# Mutating a minibinder against a VapC family toxin

Target, a type II toxin-antitoxin system VapC family toxin from Bacteroidota: MNGIDLQAFCDTNIAIYLLSGDEHLAELLQGMDTKLSFITELELLSKPNITPGETVKTKAFINQCTVVDISPAIKKKVIEIRLKMKIKLPDAIIAASAITLGLPIITADKQFEKIPGLSAIIVNR

Starting design, a 73-residue minibinder: MEEILRAIEELLRRMSMEEKRRFARDFLVEFAQYIDERAEEADEETKEELRRFRQALQAVVLKAIAEQVSRRQ

The site is a largely hydrophobic surface made of target strands, loops and a helix. From the binder's helix 3, L62 sits against target M32, P104, I106 and I121, while I65, A66 and V69 gather around target L28. Helix 2 covers target I4 and L6. Binder R21 hydrogen-bonds to the backbone of target E27 and Q30, and binder Q58 to that of target Q7.

All structures and binding outcomes here are computed, not measured. Each round mutates the best design so far and is compared with it.

## Round 1: R21F, I65L, Q73T

The takeaway for R21F, I65L and Q73T is that predicted binding deteriorates. Phenylalanine cannot make R21's hydrogen bonds to the target backbone, and leucine reshapes the contact with target L28. Binder Q73 has no regular partner to lose. The variant cannot be placed reliably, so the cause is uncertain.

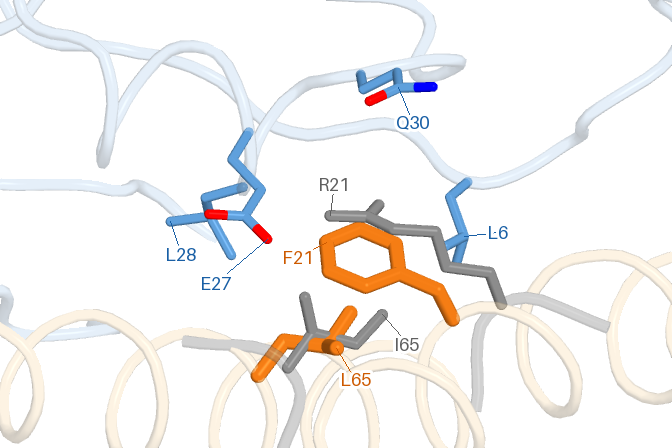
R21F and I65L near target L6, E27, L28 and Q30, with old side chains gray, new ones orange and target residues blue. Throughout, dashed lines are the polar contacts of just the one model drawn; only those that persist from model to model count as bonds in the text.

## Round 2: R21Y, R72S

R21Y with R72S makes the binder less sticky in the model, again without a dependable pose. Binder R72 only grazes target H24, so suspicion falls on position 21, where a rigid tyrosine may not replace arginine's flexible reach to backbone carbonyls.

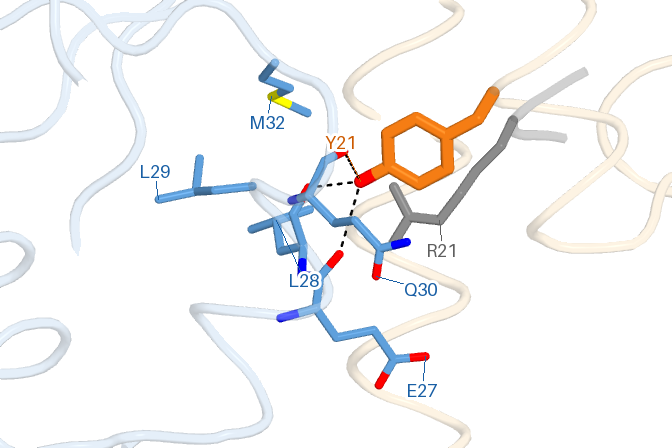
R21Y beside target E27, L28 and Q30.

## Round 3: L28F, L62M, V69I, R72M

The L28F, L62M, V69I, R72M variant is predicted to underperform the starting design, and its position on the target is unresolved. Binder L28, L62 and V69 stay hydrophobic but change size or shape, while R72 loses its charge. Greasy character alone appears insufficient here.

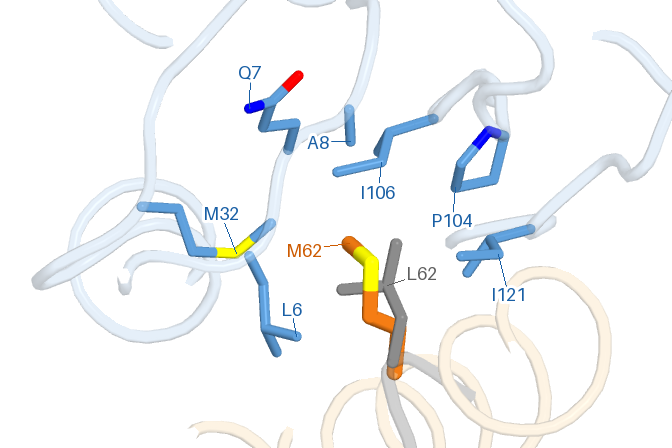
L62M among target L6, M32, P104, I106 and I121.

## Round 4: R21E, L62M, A66D, V69A

With R21E, L62M, A66D and V69A, computed binding falls sharply. No trustworthy pose emerges, but there are chemical suspects. Glutamate cannot donate R21's hydrogen bonds, aspartate brings charge to the spot facing target L28, and alanine offers less to cover target H24, E27 and L28.

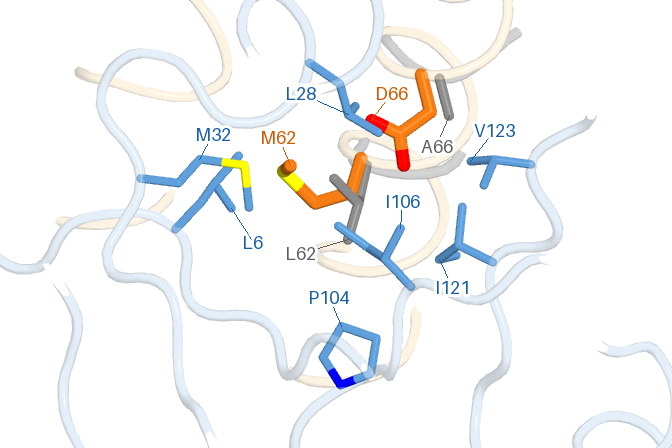
L62M and A66D laid onto the earlier design's pose, near target L28, M32, I106 and I121.

## Round 5: Q58R, L62R, A66T

Q58R, L62R and A66T leave the binder far less sticky by prediction, with no settled placement. Arginine at 62 would have to bury a charge in the hydrophobic patch, a likely penalty. The other mutations enlarge the residues facing target Q7 and L28. The starting design remains the base.

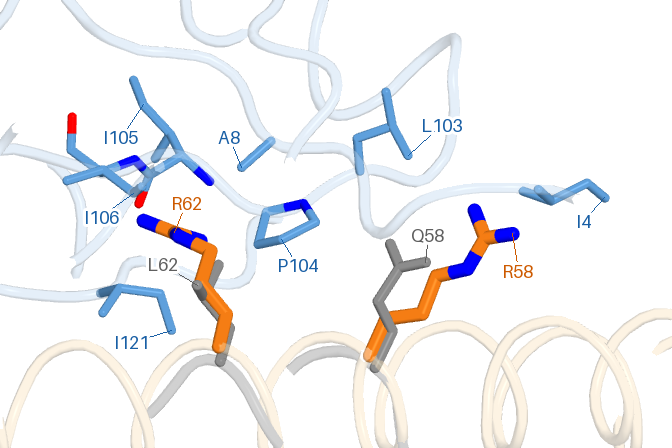
L62R and Q58R laid onto the earlier design's pose, near target I4, P104, I106 and I121.

## Round 6: V61T, I65M

The V61T, I65M variant outperforms the starting design in predicted binding. Both positions lie in helix 3. Binder V61 brushes target L6, whereas T61 has no consistent contact, and M65 trades isoleucine's packing against target L28 for light touches on L6 and L28. These contacts do not explain the gain. Both mutations carry forward.

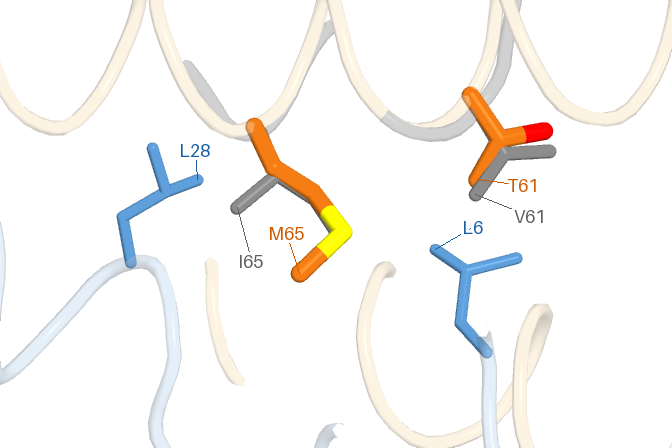
I65M and V61T beside target L6 and L28.

## Round 7: R21M, R72K

For R21M and R72K, predicted binding weakens. Methionine loses the hydrogen bond to the target E27 backbone, and binder V69 also slips off E27. Binder R72 now forms a salt bridge with E27, which lysine preserves, so position 21 is the likelier cause.

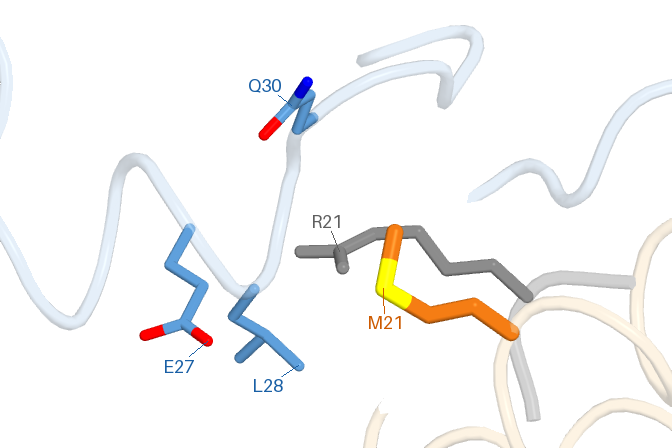
R21M near target E27, L28 and Q30.

## Round 8: V29N, L62I

V29N and L62I make the modelled binder stickier. In helix 2, N29 keeps valine's contact with target I4, adds G3 and hydrogen-bonds to the I4 backbone, plausibly securing this loop.

I62 retains target L6, M32, I106 and I121 but gives up L28 and P104. Nearby, binder A59 picks up target P104, K63 meets I121, and M65 meets M32, suggesting that helix 3 seats differently. Both mutations are kept, though their contributions cannot be separated.

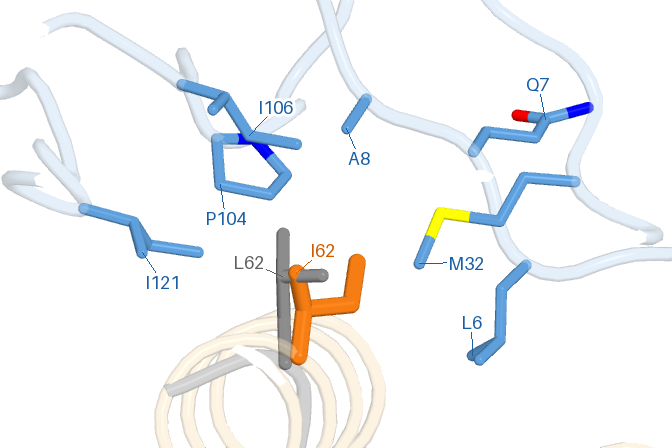
L62I surrounded by target L6, M32, P104, I106 and I121.

## Round 9: D36R, R72A

Predicted binding of the D36R, R72A variant roughly matches the best design so far. Binder R36 gains only a glancing contact with target I4, and A72 skims target H24 just as arginine does in this design. Both positions look peripheral, and neither mutation is kept.

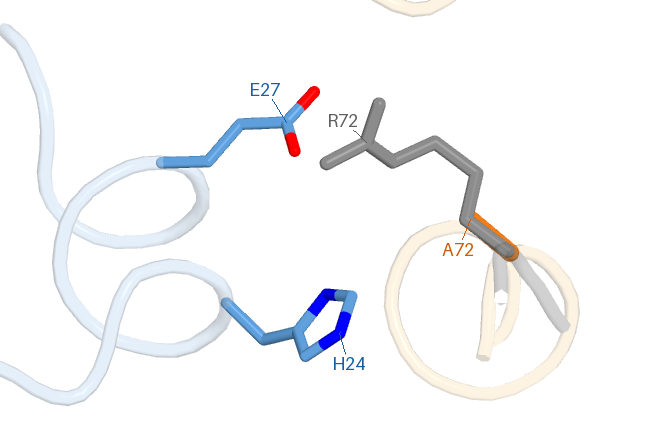
R72A near target H24 and E27.

## Round 10: A66I, V69L

The result for A66I and V69L is a steep drop in predicted binding. I66 reaches beyond target L28 to I121 and V123, but L69 loses target H24. The contacts that binder A59, K63 and M65 gained in round 8 disappear. The added bulk may prop helix 3 away from the surface.

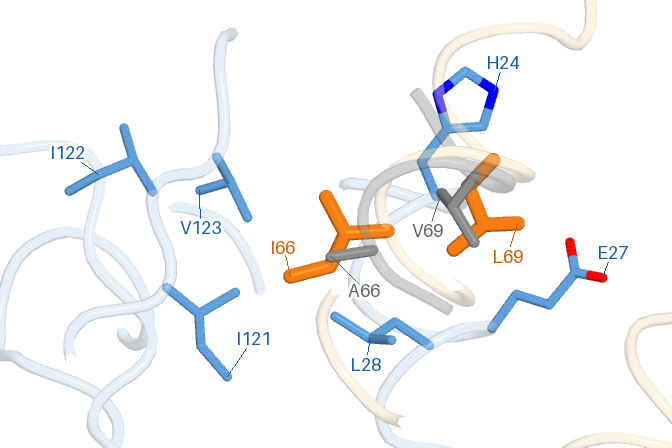
V69L and A66I near target H24, E27, L28, I121 and V123.

## Round 11: M17Y, N29Y, K63Y, R72Q

M17Y, N29Y, K63Y and R72Q render the binder much less sticky in the prediction. Y17 gains a hydrogen bond to the target E27 backbone, Y63 keeps target I121, and Q72 remains marginal. Binder Q73 gains target H24 as V69 loses E27. Y29 still touches target I4 but gives up the backbone hydrogen bond and G3, a plausible cost that is not isolated here.

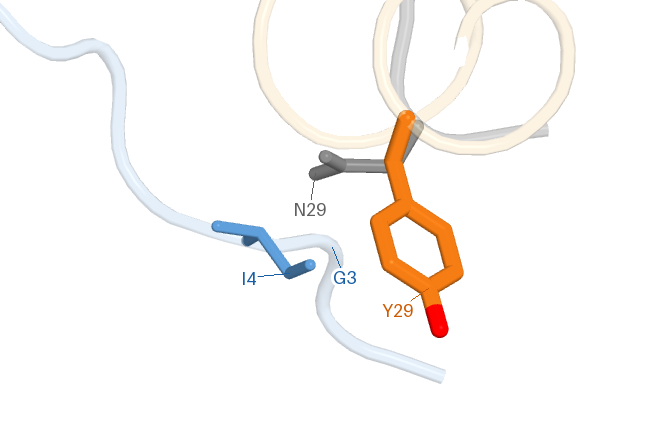
N29Y beside target G3 and I4.

## Round 12: Q58K, I62Y, K63Y, M65Y

The Q58K, I62Y, K63Y, M65Y variant is predicted to fall far short of the best design so far and finds no convincing pose. Lysine replaces the amide bonded to target Q7, and tyrosines crowd the face that meets target L6, L28, M32 and I121. That face probably lacks room for them.

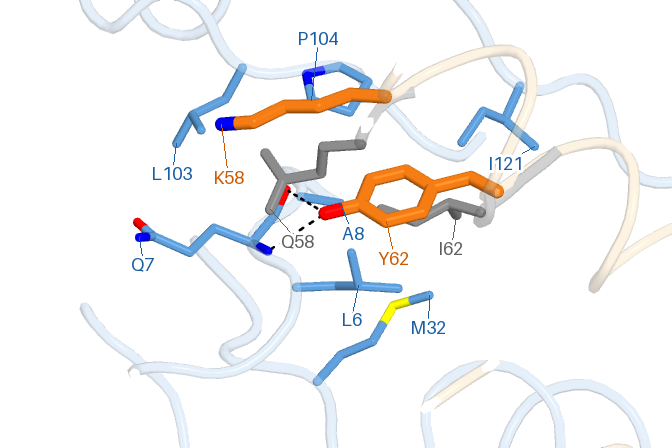
I62Y and Q58K near target L6, Q7, M32, P104 and I121.

## Round 13: A24G, S70N

With A24G and S70N, predicted binding improves. Binder S70 has no regular partner, but N70 hydrogen-bonds to the backbone of target I122 and N124 and rests against V123 and N124. The longer amide appears to anchor the end of helix 3.

G24 loosens the contact with target L6, while binder R21 settles against Q30 and V69 leaves E27. Asparagine is the more evident explanation, though it is not tested alone. Both mutations carry forward.

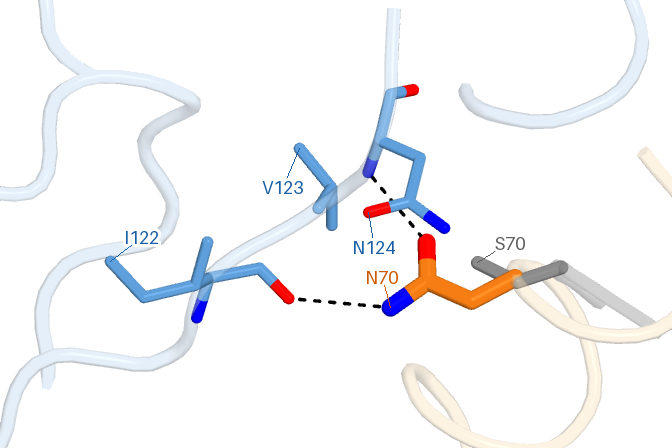
S70N alongside target I122, V123 and N124.

## Round 14: G24M, V69L

G24M and V69L make the binder far less sticky in the model. Despite its length, M24 finds no lasting contact, losing even glycine's light touch on target L6. L69 keeps target L28 but loses H24, as in round 10, suggesting that valine's shape better spans the pair.

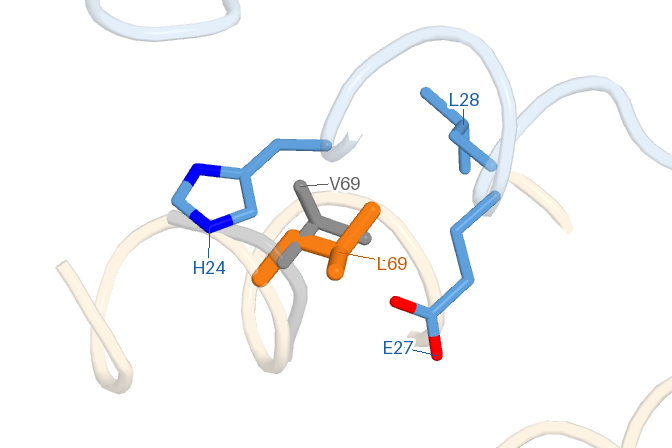
V69L near target H24, E27 and L28.

## Round 15: I62F, V69T

The I62F, V69T variant trails the best design so far by a wide predicted margin. F62 extends to target Q7, A8 and P104, but binder A59 loses P104, perhaps displaced by the ring. The more polar T69 keeps target H24 and loses L28. Touching more residues need not mean fitting better.

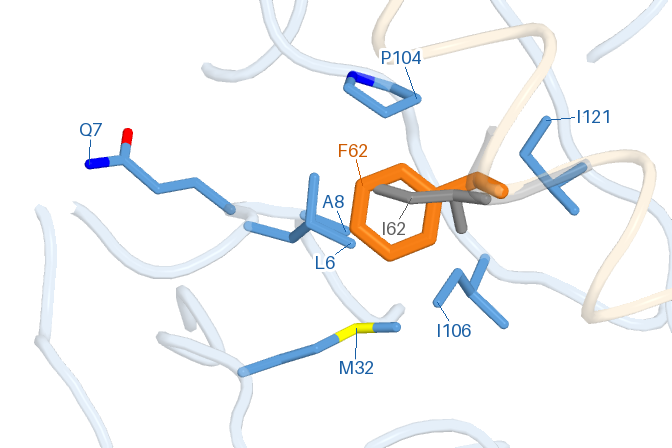
I62F among target L6, Q7, A8, M32, P104, I106 and I121.

## Round 16: G24L, A66F

For G24L and A66F, computed binding deteriorates greatly, and the binder's placement becomes uncertain. Both mutations put bulk where small residues face target L6 and L28. Every replacement of A66 so far is larger and belongs to a much poorer variant, which suggests tight space.

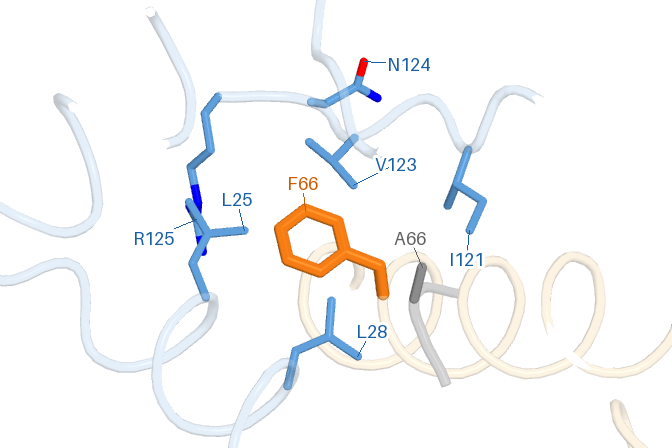
A66F near target L28, I121, V123 and N124.

## Round 17: R54F, Q55E, Q58N

R54F, Q55E and Q58N give a binder predicted to be stickier. Where R54 only grazes target I4, F54 lies against it, a natural hydrophobic pairing. E55 keeps the contact with target G102.

The shorter N58 preserves the hydrogen bond to the Q7 backbone while giving up packing against target L6 and Q7. Binder L28 and T61 now engage L6, possibly because the helices sit closer. All three mutations are kept.

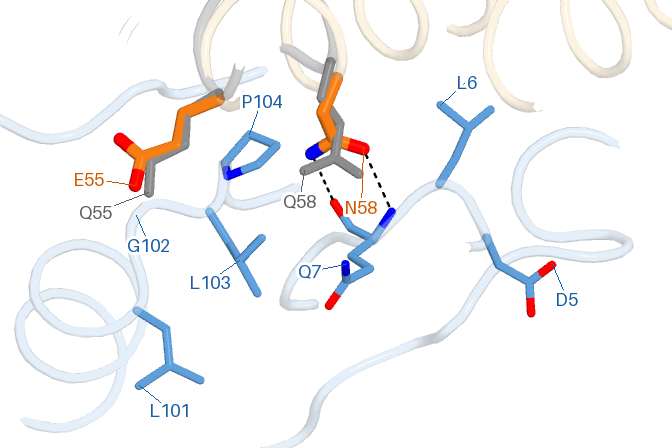
Q58N and Q55E near target L6, Q7, G102 and P104.

## Round 18: R21Q, F54Y, Q73I

The R21Q, F54Y, Q73I variant underperforms the best design so far in the prediction. Q21 still bonds to the target E27 backbone but loses Q30. Y54 leaves target I4 and merely brushes D5, while I73 keeps target H24. Either the shorter reach at 21 or the added hydroxyl at 54 could be responsible.

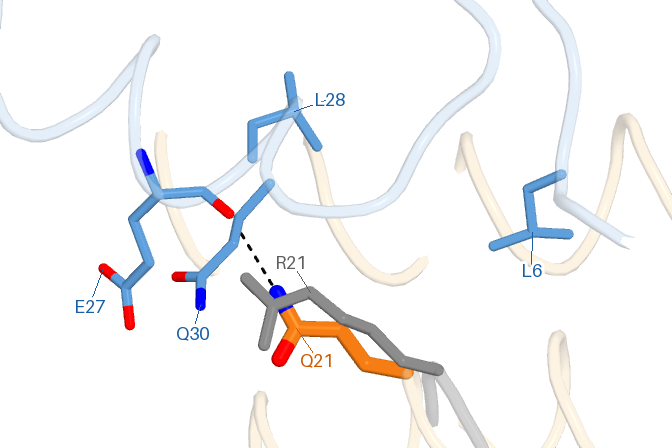
R21Q near target E27, L28 and Q30.

## Round 19: M17L, F23L, R25K, F27L

With M17L, F23L, R25K and F27L, all in helix 2, predicted binding improves. L17 turns a faint contact with target E27 into firmer packing, and K25 preserves the salt bridge with target D5. Binder positions 23 and 27 have no persistent target contact before or after, so any effect is presumably through the binder's own fold. All four mutations are kept.

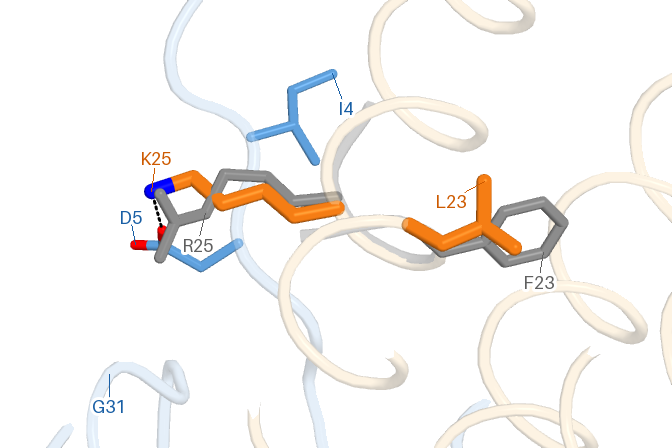
R25K and F23L, with target I4, D5 and G31.

## The resulting design

The best design overall comes from round 19 and combines the mutations of rounds 6, 8, 13, 17 and 19. It is predicted to bind far better than the starting design, with a confidently modelled interface.

Final sequence: MEEILRAIEELLRRMSLEEKRRLGKDLLNEFAQYIDERAEEADEETKEELRRFFEALNAVTIKAMAEQVNRRQ

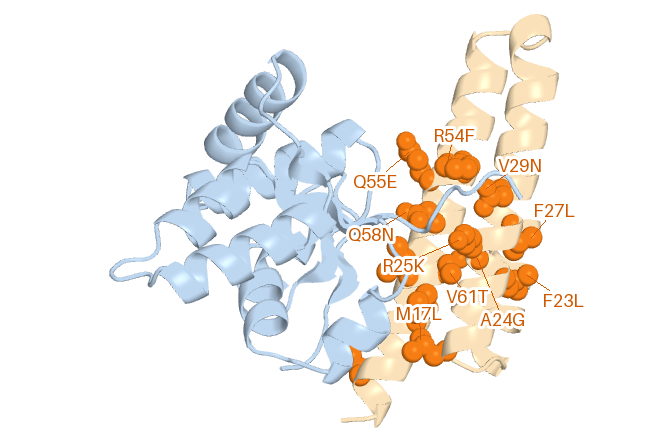
The final complex, with the target pale blue, the binder pale orange and side chains that differ from the start as orange spheres.

## What this target wants from a binder

The predictions favor a closely fitted hydrophobic center on helix 3. Binder I62 covers target L6, M32, I106 and I121, with M65 against L6 and L28, a small A66 against L28, and V69 spanning H24 and L28. Binder A59 and K63 add contacts with target P104 and I121, and F54 supplies a nonpolar partner for target I4.

Around that center, they favor side chains that hydrogen-bond to the target backbone: arginine at binder position 21 for E27 and Q30, and asparagines at 29 for I4, at 58 for Q7, and at 70 for I122 and N124. A positive residue at binder 25 pairs with target D5. Binder R72 can pair with target E27 but appears dispensable.

The predictions disfavor aromatic or charged residues at binder 62, anything larger than alanine at 24 or 66, long positive side chains at 58, and every tested replacement of R21 or V69. Because mutations are always tested in groups, these preferences are inferences from recurring patterns.